The starting design is a 126-residue nanobody that sits against a mostly helical surface of its target, an antitoxin VbhA domain-containing protein from Planctomycetia.

Target sequence: MATATTASALNRMLDPPSRSLSVEAARVIVALEIDAALQDRIEELADRCNEGMLTPEERAEYDGYVEGAEILSLLKLKARRLLGGRDVA

Starting nanobody: QVQLVESGGGLVQAGGSLRLSCAASGRTSSVRYIGWFRQAPGKEREIVGAIRWKSGSTYYADSVRGRVTISRDYAQNTVYLQMNSLKPEDTAVYYCAAVSGFIPEGRLGEETFEYWGQGTQVTVSS

Residues are numbered sequentially along each chain, not by an antibody scheme. In the binder's CDR1 and CDR2 loops, Arg27, Arg32, Arg52 and Lys54 face an acidic stretch of the target: Glu33, Asp40, Glu43 and Asp47. In CDR3, Phe102 and Pro104 cover nonpolar surface, while Arg107, Glu111 and Glu114 pair with target Glu70, Arg81 and Lys76, respectively.

However believable they seem, all structures and binding effects here are computed, not measured. Each design is built from and compared with the working design, the best so far.

## Design 1

What does the replacement of binder Glu111 to Asp do?

Prediction: Binding is expected to stay about the same. The shorter acid still touches target Leu77 but gives up the salt bridge to Arg81 and a backbone hydrogen bond to Arg80, suggesting that these add little here. Glu111 stays.

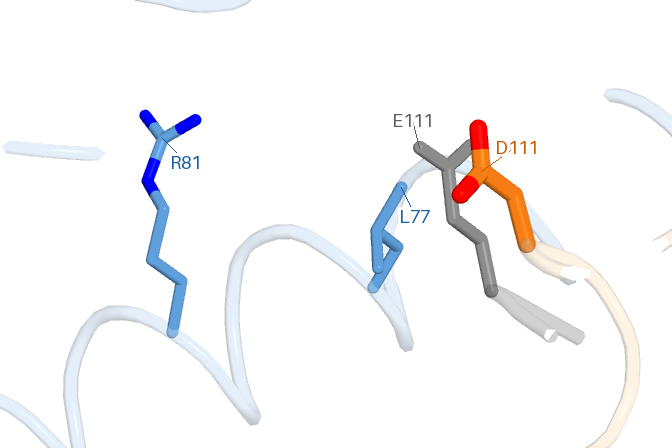
Binder Glu111 to Asp beside target Leu77 and Arg81, with the old side chain gray, the new one orange and target residues blue. Each close-up shows one of several predicted models, with close polar atoms joined by dashes; the text follows the consensus of the predictions, so the two can differ.

## Design 2

How does the binder fare with Phe102 to Leu, Arg107 to Phe and Glu111 to Arg?

Prediction: Together they are predicted to impair binding severely. No reliable pose emerges, so only the old contacts offer clues. The ring that lies against target Ile42, Ala46, Tyr62 and Ala69 is gone, as are the charges that complement target Glu70 and Arg81. Any of these losses could contribute.

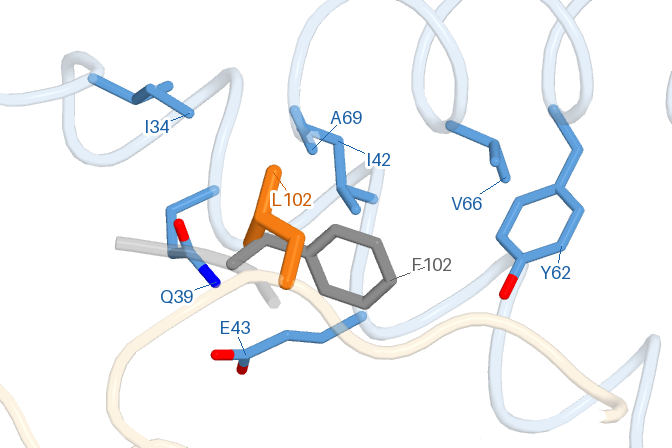
Binder Phe102 to Leu among target residues including Ile42, Tyr62, Val66 and Ala69.

## Design 3

What follows from Gly101 to Ile, Glu111 to Asp and Glu114 to Asp in CDR3?

Prediction: This combination is predicted to improve binding. Where glycine only grazes target Gln39, isoleucine nestles against Ile34, Ala69, Leu72 and Lys76. Binder Asp111 keeps the glutamate's contacts, and Asp114 pairs with target Arg80 instead of Lys76. Burial of nonpolar surface is a plausible cause, although this design cannot separate the replacements. All three enter the working design.

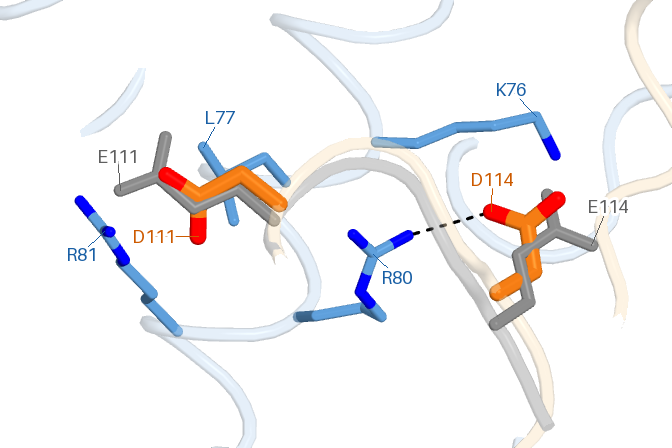
Binder Glu111 to Asp and Glu114 to Asp, with target Lys76, Leu77, Arg80 and Arg81.

## Design 4

In CDR2, what is the effect of Arg52 to Tyr?

Prediction: Tyrosine is predicted to impair binding. Arginine forms a salt bridge with target Asp47, whereas the neutral ring finds no lasting contact, and CDR3 packing rearranges too. This acidic part of the target seems to prefer a positive partner, and Arg52 stays.

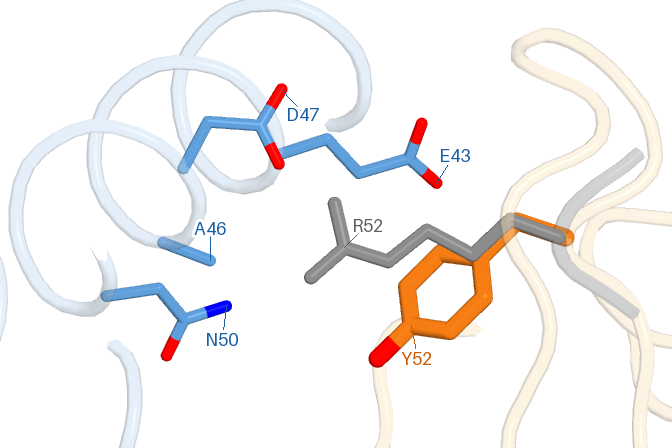
Binder Arg52 to Tyr near target Glu43, Ala46, Asp47 and Asn50.

## Design 5

What about the same exchange in CDR1, Arg27 to Tyr?

Prediction: Modelled binding is essentially unchanged. The salt bridge with target Glu33 gives way to packing against the same residue. Either the ring compensates or the bridge is worth little, as is common for ion pairs exposed to water. The working design keeps Arg27.

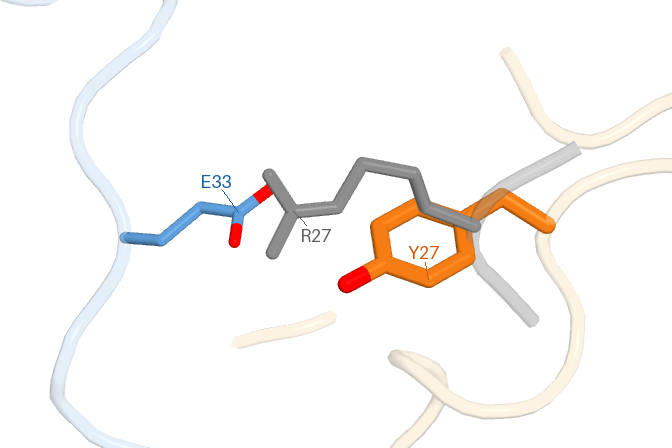
Binder Arg27 to Tyr next to target Glu33.

## Design 6

How does the binder respond to Phe102 to Gln, Arg107 to Met and Asp111 to Tyr?

Prediction: The set is predicted to impair binding greatly, and the binder cannot be placed with confidence. A polar amide replaces the ring that rests on target Ile42, Glu43 and Ala46, while neutral side chains replace the partners of target Glu70 and Arg81. Packing and charge pairing probably both suffer, in unknown proportions.

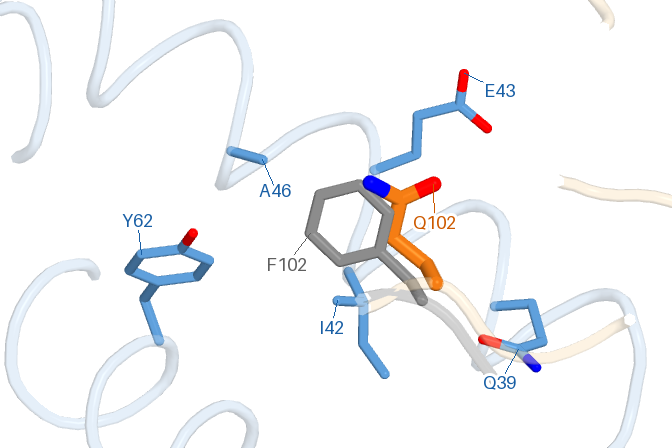
Binder Phe102 to Gln with target Gln39, Ile42, Glu43, Ala46 and Tyr62.

## Design 7

What happens on changing binder Arg52 to Gln?

Prediction: This replacement is predicted to impair binding. Glutamine touches target Glu43 and hydrogen bonds to it, but the salt bridge to Asp47 disappears. Since both tyrosine and glutamine fall short, arginine's charge and reach likely matter more than simply making contact.

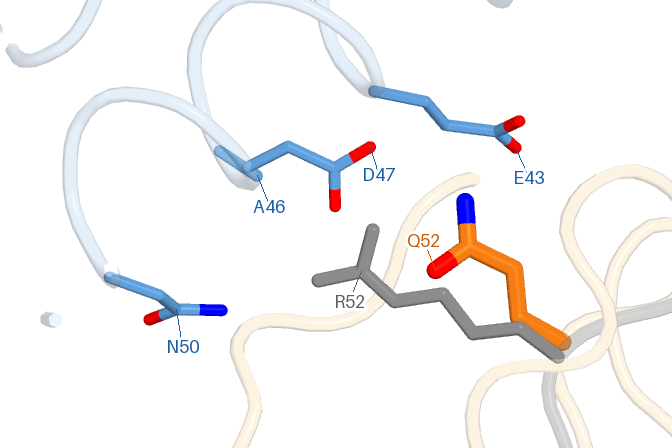
Binder Arg52 to Gln near target Glu43, Ala46, Asp47 and Asn50.

## Design 8

How does Lys54 to Asp in CDR2 affect binding?

Prediction: The charge reversal is predicted to impair it. Lysine pairs with target Asp40, whereas aspartate brings a negative charge close to both Asp40 and Glu43, where repulsion is likely. Binder Arg32 also loses its hydrogen bond to the backbone of target Ala36. Lys54 is retained.

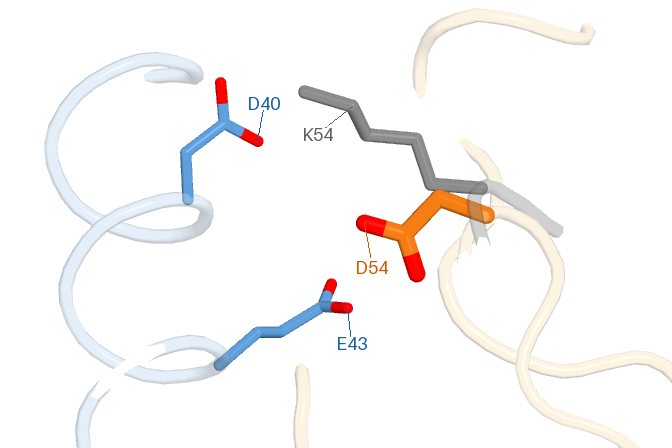
Binder Lys54 to Asp beside target Asp40 and Glu43.

## Design 9

What comes of Arg32 to Asn in CDR1?

Prediction: Asparagine is predicted to impair binding sharply. Arginine bridges target Asp40 and Glu43, lies along Gln39 and hydrogen bonds to the Ala36 backbone. The short, neutral amide manages only the Gln39 packing and a hydrogen bond to Glu43. The pose shifts and binder Arg52 loses its salt bridge, suggesting that Arg32 helps position the whole nanobody.

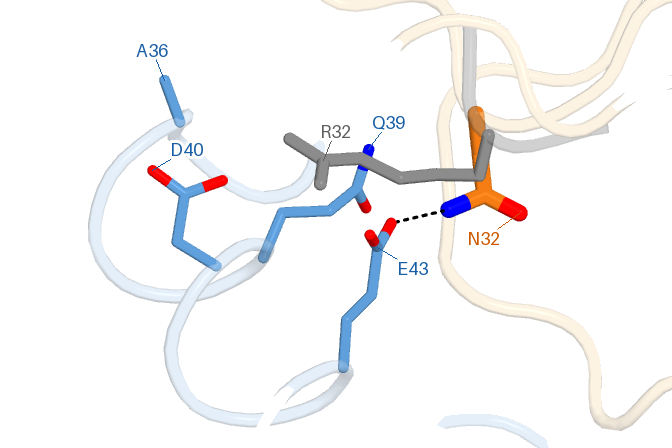
Binder Arg32 to Asn with target Ala36, Gln39, Asp40 and Glu43.

## Design 10

Suppose the binder takes Phe102 to Thr, Pro104 to Ser and Asp111 to Glu. What results?

Prediction: These replacements are predicted to impair binding heavily, leaving no trustworthy pose. Small polar residues replace the ring against target Ile42 and Ala46 and the proline against Val66, and losing proline may also loosen the loop. Glu111 is a less likely cause, given Design 1, but no replacement is isolated here.

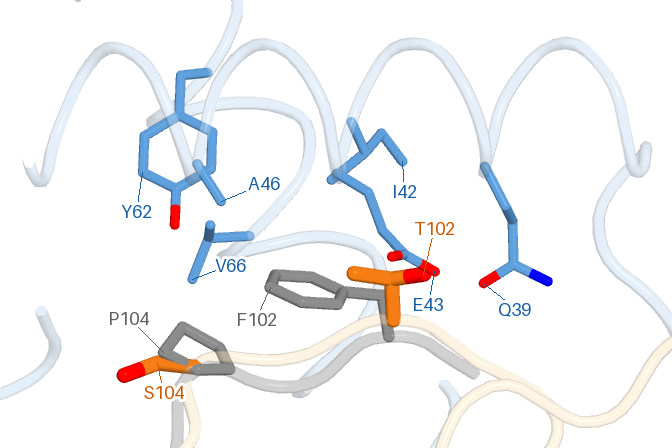
Binder Phe102 to Thr and Pro104 to Ser, laid onto the working design's pose, near target Ile42, Ala46, Tyr62 and Val66.

## Design 11

What if the only replacement is binder Ile101 to Gly?

Prediction: On its own, it is predicted to impair binding strongly. Packing against target Ile34, Ala69, Leu72 and Lys76 vanishes, glycine merely brushes Gln39, and the binder shifts. Because binder Asp111 and Asp114 remain, this comparison isolates Ile101 and points to it as the source of the gain in Design 3.

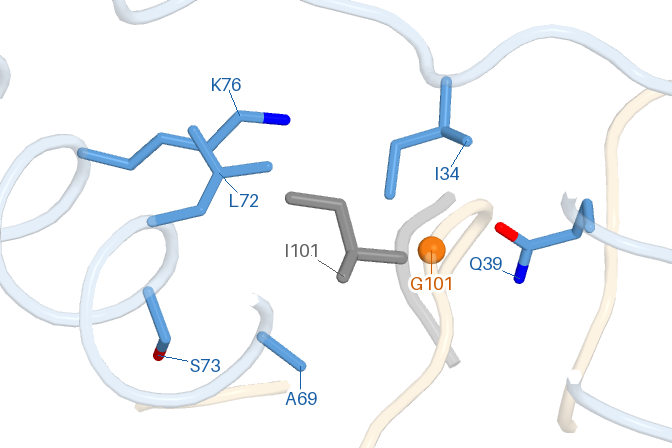
Binder Ile101 to Gly among target Ile34, Gln39, Ala69, Leu72, Ser73 and Lys76.

## Design 12

What do Ile101 to Val, Asp111 to Gly and Thr112 to Asp do together in CDR3?

Prediction: They are predicted to impair binding by a wide margin. Without a dependable pose, explanations are tentative. Valine may fill less of the space between target Ile34 and Leu72, glycine has no side chain to offer Leu77 or Arg81, and aspartate adds charge where threonine only skims target Ser73.

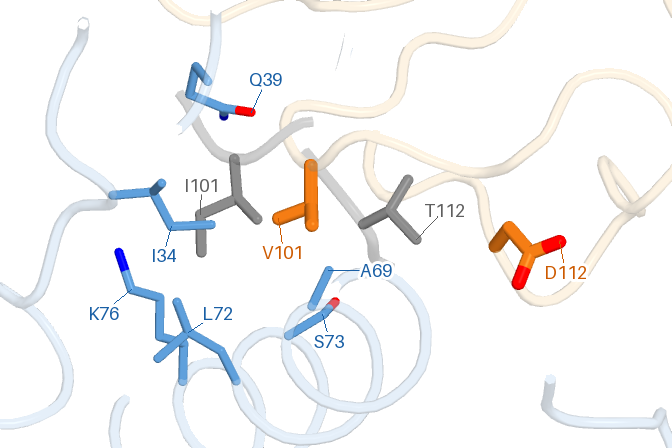
Binder Ile101 to Val and Thr112 to Asp, with target residues including Ile34, Leu72, Ser73 and Lys76.

## Design 13

How does a binder with Ile101 to Leu, Arg107 to Tyr and Thr112 to Asn compare?

Prediction: The trio is predicted to impair binding. Leucine contacts target Glu33 and Ile34 but leaves Ala69, Leu72 and Lys76. Tyrosine lies against target Glu70, Ser73 and Leu74 without arginine's salt bridge, and asparagine makes only glancing contact. A poorer fit at position 101, the lost charge at 107, or both could be responsible.

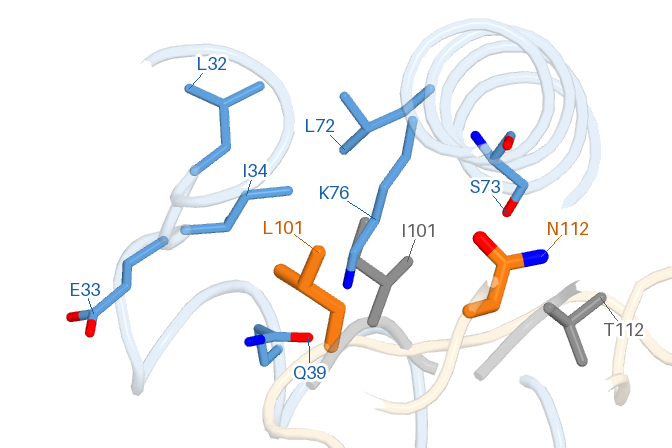
Binder Ile101 to Leu and Thr112 to Asn, with target residues including Glu33, Ile34, Leu72 and Lys76.

## Design 14

What is expected from binder Ile101 to Tyr?

Prediction: The larger side chain is predicted to impair binding. Of isoleucine's target partners, tyrosine keeps only Lys76. The pose moves, and binder Asp111 loses its salt bridge to target Arg81. A long, flat ring with a polar tip apparently suits this site less well than a compact, branched hydrocarbon. Ile101 stays.

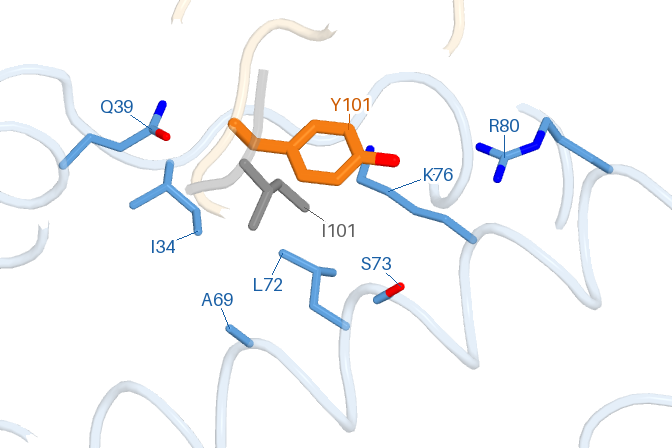
Binder Ile101 to Tyr among target residues including Ile34, Ala69, Leu72, Lys76 and Arg80.

## Design 15

What does Phe102 to Arg in CDR3 bring?

Prediction: Arginine is predicted to impair binding drastically, with no convincing pose. Although target Glu43 is nearby, phenylalanine also covers Ile42 and Ala46, which offer a charged group little in return for shedding water. This single replacement supports the idea that losing the ring contributes to the outcomes of Designs 2, 6 and 10.

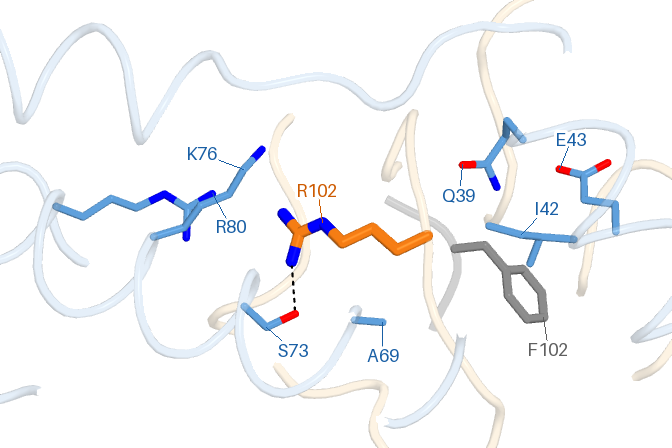
Binder Phe102 to Arg with target residues including Gln39, Ile42, Glu43 and Ala69.

## Design 16

How does binder Arg32 to Lys turn out?

Prediction: Despite preserving charge, it is predicted to impair binding greatly. Lysine keeps the packing on target Gln39 and the salt bridge to Glu43, but misses Asp40 and the Ala36 backbone. Asparagine misses these too, so the site probably needs arginine's broad guanidinium group, which can donate hydrogen bonds in several directions.

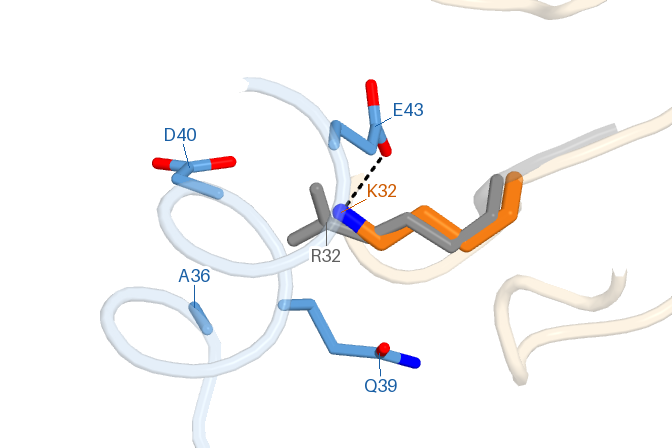
Binder Arg32 to Lys with target Ala36, Gln39, Asp40 and Glu43.

## Design 17

What is the effect of Ile103 to Leu in CDR3?

Prediction: Leucine is predicted to improve binding. It keeps the contact with target Ala69 and extends to Glu70. Binder Ile101 gains packing against target Ser73, and binder Phe102 gains a backbone hydrogen bond to target Tyr65. Moving the side chain's branch farther from the backbone may let the loop settle more closely. Leu103 is carried forward.

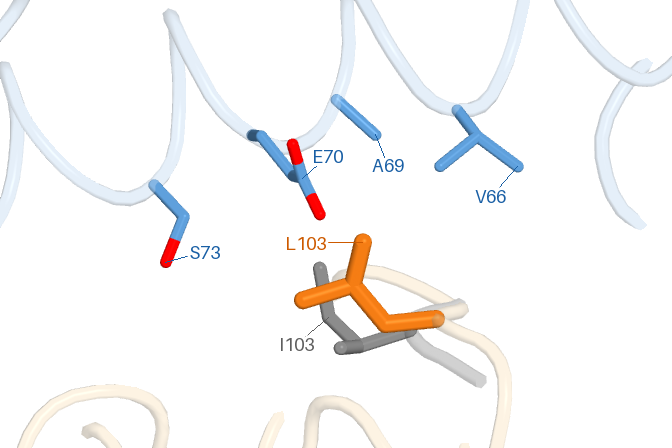
Binder Ile103 to Leu beside target Val66, Ala69, Glu70 and Ser73.

## What this target wants

Design 17 is the best overall, carrying Gly101 to Ile, Ile103 to Leu, Glu111 to Asp and Glu114 to Asp. Together these are predicted to improve binding greatly over the start, with moderate confidence in the modelled interface.

Final nanobody: QVQLVESGGGLVQAGGSLRLSCAASGRTSSVRYIGWFRQAPGKEREIVGAIRWKSGSTYYADSVRGRVTISRDYAQNTVYLQMNSLKPEDTAVYYCAAVSIFLPEGRLGEDTFDYWGQGTQVTVSS

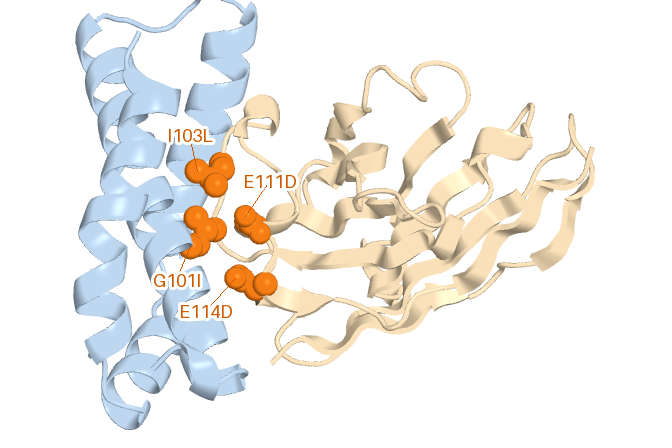
The whole final complex, with the target pale blue, the binder pale orange and side chains that differ from the start as orange spheres.

The predictions favor a closely fitted hydrophobic run in CDR3: Ile101 against target Ile34, Ala69 and Leu72, Phe102 over target Ile42 and Ala46, and Leu103 along target Ala69 and Glu70. They also favor positive side chains facing target Asp40, Glu43 and Asp47, above all binder Arg32, supported by Arg52 and Lys54. There is more freedom at binder position 27, which accepts tyrosine, and at 111, which accepts either acid.

In the binder, the predictions argue against removing the side chain at 101 or making it aromatic, giving up the ring at 102, neutralizing 52 or placing an acid at 54. Even conservative replacements need care, since lysine does not stand in for Arg32: this target appears to select for shape as well as charge.